# Designing a minibinder for a Cucurbitaceae NB-ARC domain-containing protein

Target sequence: WTSLFQSLQKLLNTLLSLLDANLTQVEKLKITRESVQHKIHSARRNAEDIKPAVEEWLKKVDDFVRESDEILANEGGHGGLCSTYLVQRHKLSRKASKMVDEVLEMKNEGESFDMVSYKSVIPSVDCSLPKEPDFLDFESRKSIMEQIMDALSDGNVHRIGVYGMGGVGKTMLVKDILRKIVESKKPFDEVVTSTISQTPDFRSIQGQLADTLGLKFEQETIEGRAPILRKRLKMERSILVVLDDVWENIDLETIGIPSVEDHTGCKILFTTRNK

Starting binder: MYEVELIRYKPNSDEPLEGIVIASNDLELLESIGEDLIEFEGYDEAILRPADDPDGEIKRIKRR

In silico complex, binder last:
């Protein structure tokens, strides 16, 4: 009987400690939520579209806060010493412990939002470019585009390279692919592009991709920019990175383009004059 | 990771004119893509290889 009372006292102390930790973390989460809300308000004033992941996070936070408030309301309820009370307190202790873990995860996720919205998306090779006179076989170009689009749609295809075609032919093919993806939002939510020079400059490549994403670097070095670019690309659920006119092998990791292991939704299309 | 290279040669030549390289962890998918593109899309040859070994050839498929 004395051993039972000592066990009950330990459970009560554990529950009170978990509830206090939960309350403290919920207050910190509310502060993080308000910070995100201020960013959203600013973005809406600029007519920017809020990212779906941020909207989903807000919903998760609001649902969690409501659930936490319901638990706190029940805390002051019934303190009877019957067997039903002991079982309920065990359930509350387990739930409170799980909620502390969940609140920490949500707080960290909310603090990881660098951008809550899409800034200006620069239409690179979309419908705004002048059309060239079309003397090429239209049916042949359409067939090649469909092959590439079909491969890009396959979840197991990670990278596609295209070589050989004349410079005008490759440029037109890339324009047609980009236009179709931008118009349909399939199979990618976003497309970013960079044109590669004969003497590629990784900072220039990073800058071109960042411009398409509406990303501004505070860092000046390749190594400082790479983690920022990688984080930004991973915010997109599905994204195509287009590297046009590649002359030599490009170290994608050094630039900050995530590998398939880091982001399965990031695929790469590159074109080259020679293999 | 693996690659399939689809090659179209210059007329009456062994010199490549143009091609597509597709990378995947699924070797059977790449073989199927190679076979389909040779049969239906006019490629002359498909070469399957490890992505990290450009000299390593797993399979070569030619148009009949």
């Amino acid at each position: 009987w004395t051993s039972l009372f000592q066990s009950l006292q330990k459970l009560l102390n554990t529950l009170l400690s978990l509830l206090d930790a939960n309350l403290t973390q919920v207050e910190k989460l509310k502060i993080t939520r308000e910070s995100v809300q201020h960013k959203i308000h600013s973005a809406r004033r600029n007519a920017e579209d809020i990212k779906p992941a941020v909207e989903e996070w807000l919903k998760k936070v609001d649902d969690f806060v409501r659930e936490s408030d319901e638990i706190l309301a029940n805390e002051g309820g019934h303190g009877g010493l019957c067997s039903t009370y002991l079982v309920q307190r065990h359930k509350l202790s387990r739930k409170a412990s799980k909620m502390v873990d969940e609140v920490l995860e949500m707080k960290n996720e909310g603090e990881s939002f660098d951008m809550v919205s899409y800034k200006s998306v620069i239409p690179s090779v979309d419908c705004s470019l002048p059309k060239e006179p079309d003397f090429l076989d239209f049916e042949s170009r359409k067939s090649i585009m469909e092959q590439i689009m079909d491969a890009l749609s396959d979840g197991n295809v990670h990278r596609i390279g295209v070589y050989g075609m004349g410079g005008v032919g490759k440029t037109m093919l890339v324009k047609d692919i980009l236009r179709k993806i931008v118009e349909s939002k399939k199979p990618f939510d976003e497309v970013v592009t960079s044109t590669i020079s004969q003497t590629p400059d990784f900072r220039s490549i990073q800058g071109q991709l960042a411009d398409t994403l509406g990303l501004k670097f505070e860092q000046e070095t390749i190594e400082g920019r790479a983690p920022i670019l990688r984080k930004r690309l991973k915010m997109e659920r599905s994204i195509l990175v287009v590297l046009d006119d590649v002359w030599e092998n490009i170290d994608l990791e050094t630039i900050g383009i995530p590998s398939v292991e880091d982001h399965t939704g990031c695929k790469i299309l590159f074109t080259t004059r020679n293999k | 990771m693996y690659e399939v290279e689809l090659i179209r040669y210059k007329p009456n030549s062994d010199e490549p004119l143009e091609g597509i390289v597709i990378a995947s962890n699924d070797l059977e998918l790449l073989e199927s893509i190679g076979e389909d593109l040779i049969e239906f899309e006019g490629y002359d040859e498909a070469i399957l290889r490890p992505a990290d070994d450009p000299d390593g050839e797993i399979k070569r498929i030619k148009r009949r």

All structures and changes in binding described here come from computation, and none has been checked by experiment.

## Trial 1

The first swap is I to D at position 22 of the binder, and computed binding falls sharply. I22, on the binder's second strand, rests against target V157. With D22 the binder adopts a different pose, in which this residue meets target T84, L86 and V87. A charged side chain probably suits the original hydrophobic contact poorly. The starting design remains the current lead.

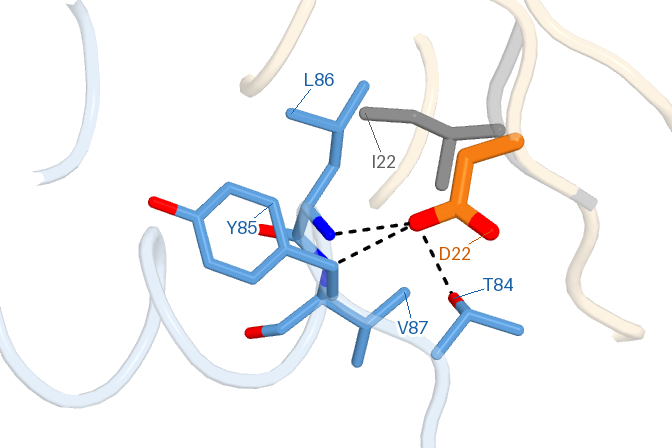
I to D at position 22 near target T84, Y85, L86 and V87, with the old binder laid onto the new pose (old side chain gray, new orange, target residues blue). These views use one predicted model apiece and draw its polar contacts as dashes; the text goes by what most predictions agree on, which may be fewer bonds.

## Trial 2

Swapping V to I at position 21 raises computed binding. Both residues make a backbone hydrogen bond with target G161, pairing the binder's second strand with a target strand. Isoleucine keeps valine's strand-friendly branching, and its extra carbon reaches the ring of target Y163, which likely explains the gain. This design becomes the current lead.

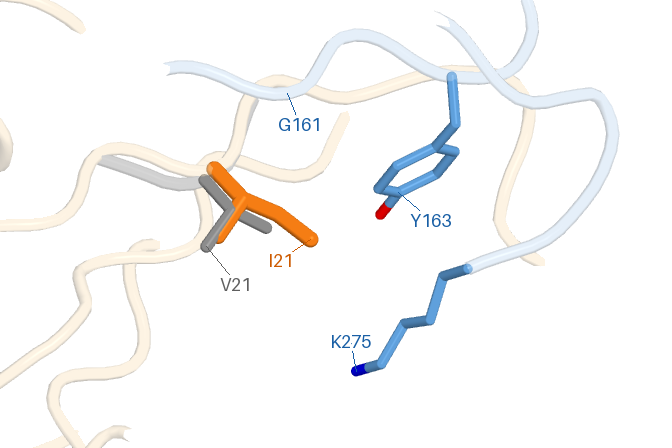
V to I at position 21, with target G161, Y163 and K275.

## Trial 3

Four swaps come together: L to V at position 17, I to T at 21, N to E at 25 and E to K at 41. Computed binding drops steeply. T21 adds a hydrogen bond to the backbone of target G161 but loses the Y163 contact. E25 brings a negative charge near target E261, and K41 lacks the hydrogen bonds that E41 made to target S143 and Q147. V17, like the leucine, only grazes the target. The loss cannot be assigned to one swap, and none is kept.

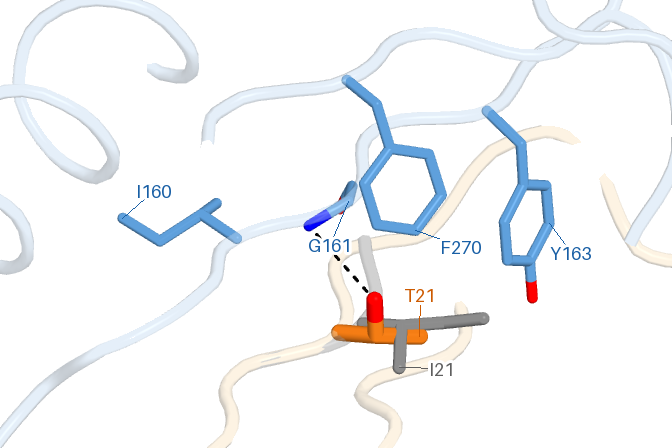
I to T at position 21, with target I160, G161, Y163 and F270.

## Trial 4

This trial combines E to A at position 5, L to H at 17, I to V at 20 and D to R at 26, and computed binding goes far down. A5, on the first strand, gives up the glutamate's hold on target Y163 and K275, while V20 no longer brushes target I144 and I148. New contacts evidently fail to compensate: binder H17 and L6 form backbone hydrogen bonds with target M165 and Y163, respectively, and R26 leans on target N156. The current lead stands.

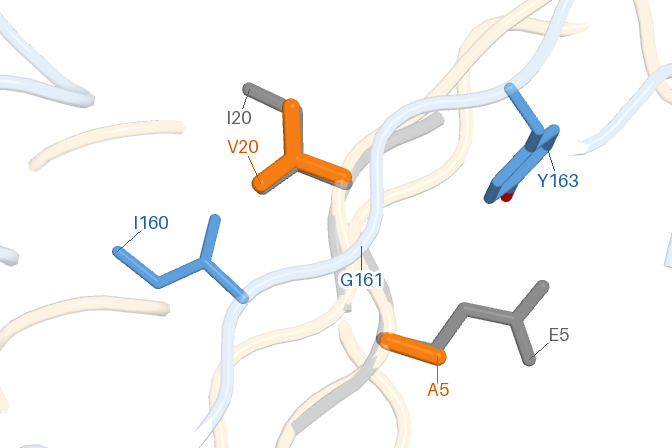
I to V at position 20 and E to A at 5, with target I160, G161 and Y163 and the old binder laid onto the new pose.

## Trial 5

On its own, E to A at position 5 lowers computed binding, though less than the previous combination does. E5 hydrogen-bonds to target Y163 and lies against both that residue and the positively charged K275. Alanine is too short and nonpolar to take over these roles. Binder L6 gains a backbone hydrogen bond to Y163 and binder P16 meets K275, but these seem to be poor substitutes. E5 stays.

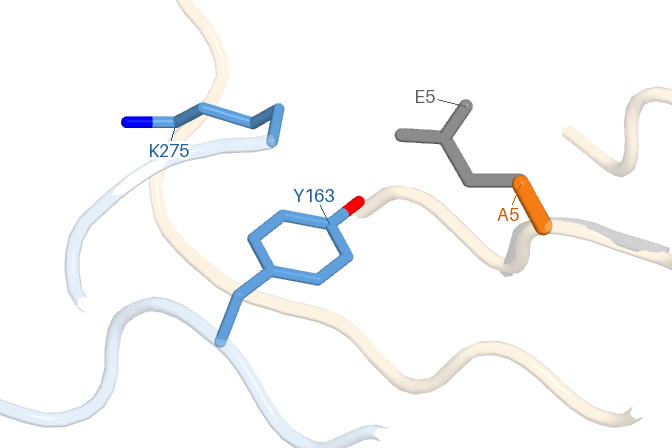
E to A at position 5, with target Y163 and K275.

## Trial 6

Computed binding goes down with I to K at position 21. The lysine preserves both the backbone bond to target G161 and the contact with Y163, so its own contacts do not explain the decline. Elsewhere, the salt bridge between binder E3 and target R159 disappears. The added positive charge may disturb a surface that already carries target R159 and K275. I21 is retained.

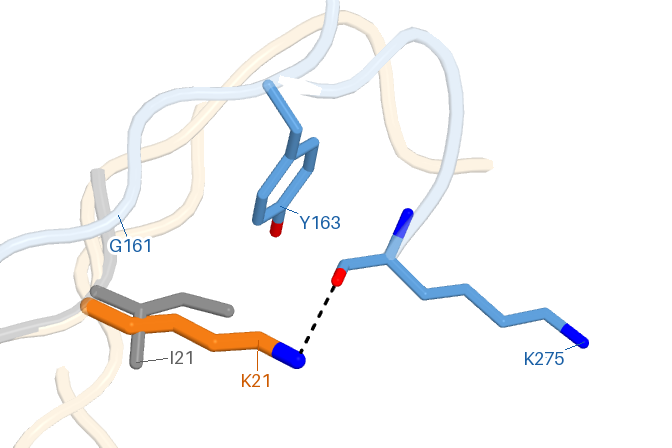
I to K at position 21, with target G161, Y163 and K275.

## Trial 7

The swap of E to W at position 3 brings a large fall in computed binding. E3, on the first strand, forms the salt bridge with target R159, whereas tryptophan finds no stable contact with the target. This position appears to need a complementary charge, which hydrophobic bulk cannot replace. The current lead keeps E3.

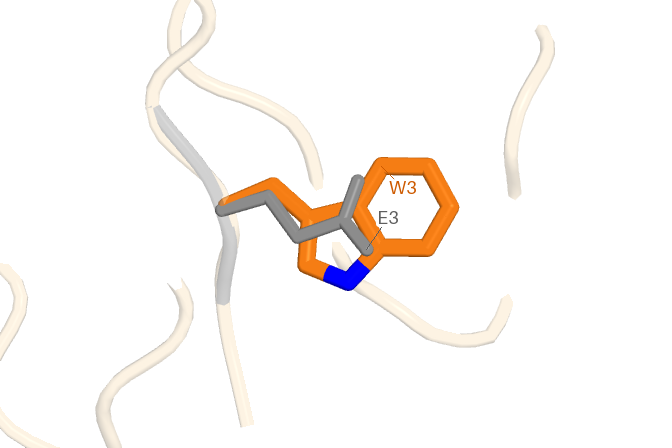
E to W at position 3, with the old binder laid onto the new pose and no target residue near enough to draw.

## Trial 8

With E to F at position 18, computed binding goes up. The glutamate, on the second strand, lies against target G164. Phenylalanine instead settles against target I144 and V162, where a helix and a strand present nonpolar side chains. Covering this patch with an aromatic ring is the likely benefit. F18 joins I21 in the current lead.

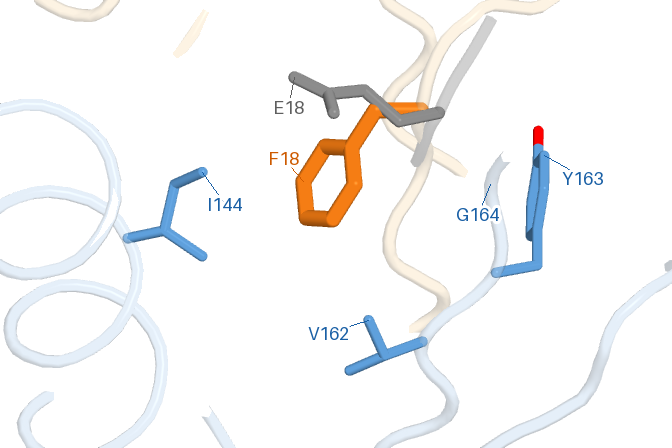
E to F at position 18, with target I144, V162, Y163 and G164.

## Trial 9

Changing P to F at position 16 reduces computed binding. The proline sits in a binder loop and only skims target Y163, while phenylalanine makes fuller contact with Y163 and G164. The contacts alone do not account for the result. One possibility is that proline's rigidity helps shape the loop leading into the second strand. The swap is dropped.

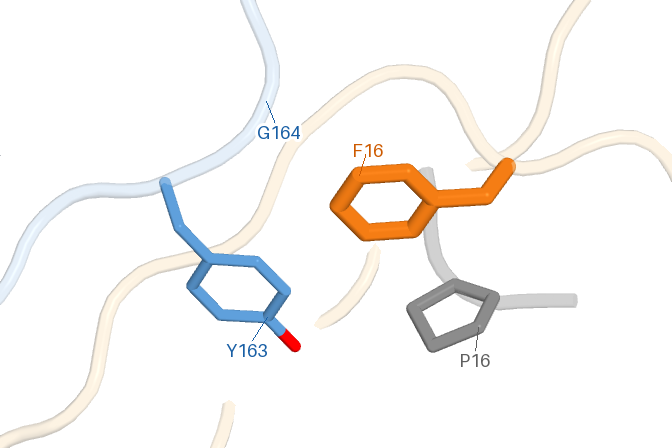
P to F at position 16, with target Y163 and G164.

## Trial 10

The swaps are R to A at position 8, I to M at 20, L to V at 29 and F to Y at 40. Together they increase computed binding. On the second strand, the longer, flexible M20 extends the isoleucine's contact with target V162 to I148 and I160. A8 touches target F138, which the arginine did not, and binder Y43 now meets F138 too.

In the binder's helix, V29 keeps contact with target N156 but loses D154, Y40 has no lasting target contact, and E41 loses its hydrogen bond to target Q147. Broader hydrophobic contact plausibly drives the gain, although no single swap can be credited. All four pass into the current lead.

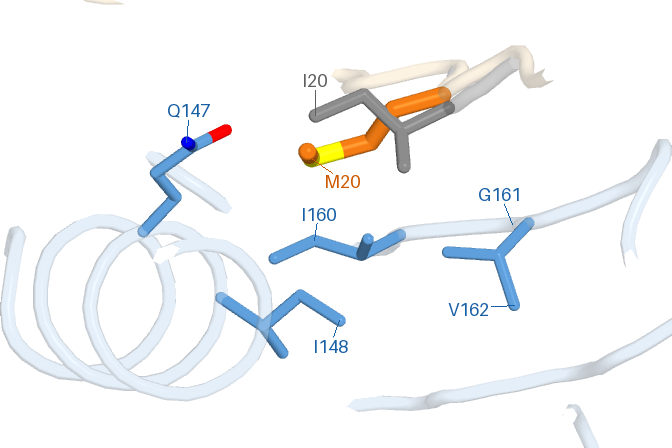
I to M at position 20, with target Q147, I148, I160, G161 and V162.

## Trial 11

After R to Y at position 49, computed binding is essentially unchanged. R49, on the third strand, sits near the like charge of target K275. Tyrosine removes that pairing but forms no steady contact of its own, which suggests that any repulsion costs little. The current lead retains R49.

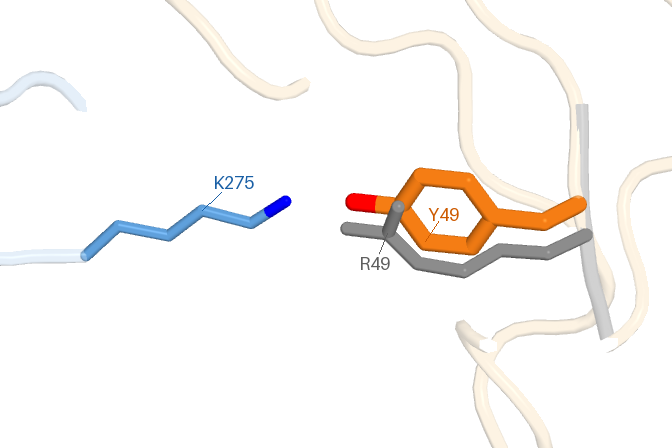
R to Y at position 49, with target K275.

## Trial 12

This trial makes the swaps P to E at position 11, F to E at 18, M to I at 20 and A to T at 23. Computed binding decreases greatly. E18 loses the ring's contacts with target F138, I144 and V162, and I20 only grazes the surface that methionine covered. T23 maintains the backbone bonds to target H158 and R159, and position 11 stays clear of the target. Binder E3 also loses its salt bridge, and binder Y43 leaves F138. Undoing the hydrophobic contacts is a likely cause, but the effects are not separated, and the set is discarded.

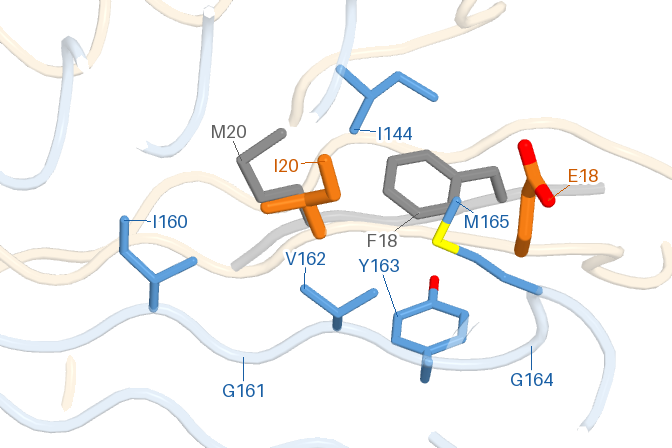
F to E at position 18 and M to I at 20, with target I144, I160, G161, V162, Y163, G164 and M165.

## Trial 13

A single swap, F to D at position 18, sends computed binding sharply down. F18 nestles among target F138, I144, V162 and M165, whereas the short, charged aspartate makes only glancing contacts. Binder Y43 again parts from F138. Hydrogen bonds appear from binder L17 to target M165 and from binder E41 to target Q147, without rescuing the design. Together with trial 8, this suggests that the site prefers a large nonpolar side chain to an acidic one. F18 stays.

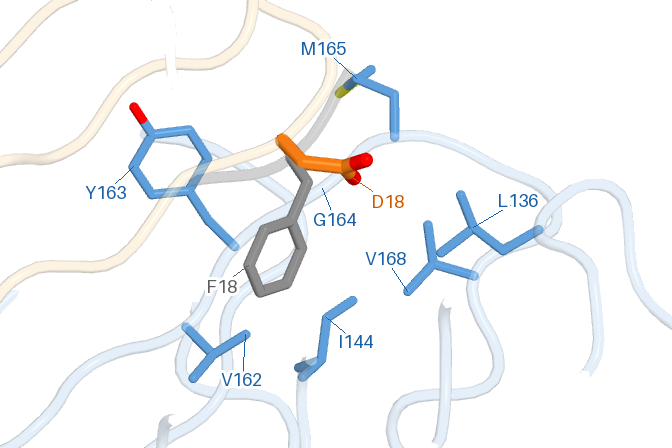
F to D at position 18, with target L136, I144, V162, Y163, G164, M165 and V168.

## Trial 14

Computed binding declines with Y to N at position 43, in a binder loop. Both residues hydrogen-bond to target Q147, but only tyrosine also presses against Q147 and F138. Nearby contacts shift, with binder M20 and Y40 meeting Q147 as E41 leaves it. Because the hydrogen bond survives, the aromatic ring seems to be what is missed. The current lead keeps Y43.

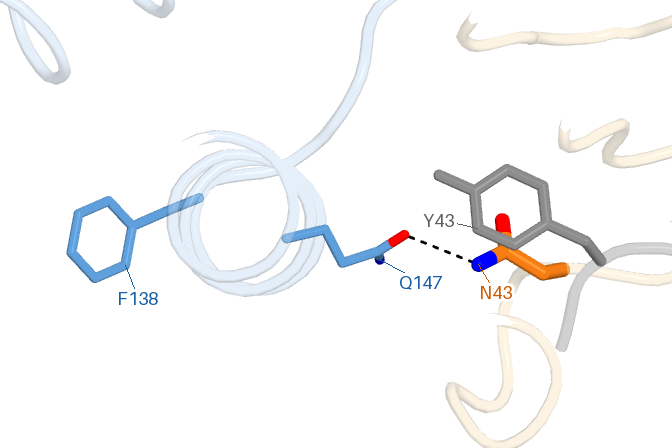
Y to N at position 43, with target F138 and Q147.

## Trial 15

Swapping V to L at position 29 leaves computed binding about level. Leucine restores the contact with target D154 alongside N156, but extra nonpolar bulk apparently earns little against this polar loop. The result also suggests that V29 contributed little to the gain in trial 10. V29 stays.

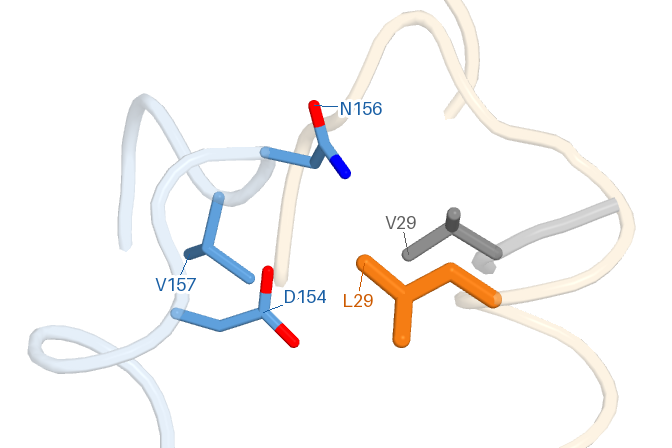
V to L at position 29, with target D154, N156 and V157.

## The final design

The best design is the one from trial 10. It carries A8, F18, M20, I21, V29 and Y40 as its changes from the start. Its computed binding is far higher than the starting binder's, and its interface is predicted with confidence.

Final binder: MYEVELIAYKPNSDEPLFGMIIASNDLEVLESIGEDLIEYEGYDEAILRPADDPDGEIKRIKRR

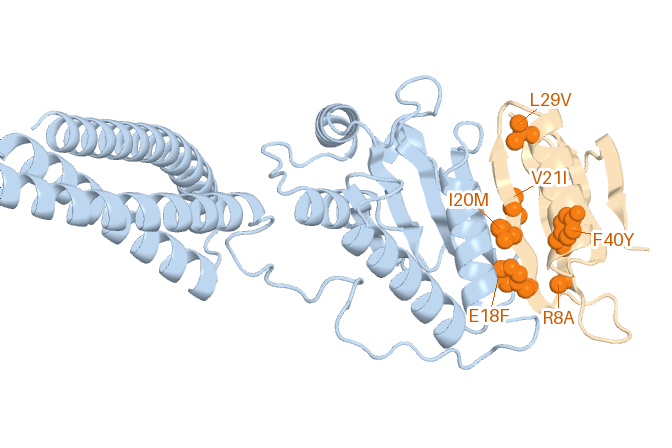
The whole final complex, with the target pale blue, the binder pale orange and side chains that differ from the start as orange spheres.

## What this target wants from a binder

The predictions favor a binder strand that pairs with the target's, with backbone hydrogen bonds from binder G19, I21 and A23 to target Y163, G161, R159 and H158. Along it, they favor hydrophobic side chains: an aromatic ring at 18 for target F138, I144 and V162, isoleucine at 21 against Y163, and isoleucine at 22 against V157. M20 fits against target I148, I160 and V162, though its benefit is seen only in combination.

Around this strand, the modelled interface favors glutamate at binder position 3 for target R159, glutamate at 5 for Y163 and K275, and tyrosine at 43 for F138 and Q147. The swaps tried at 29 and 49 matter little. The predictions argue against acidic residues at 18 or 22, lysine at 21, phenylalanine in place of P16, and giving up E3, E5 or the ring of Y43.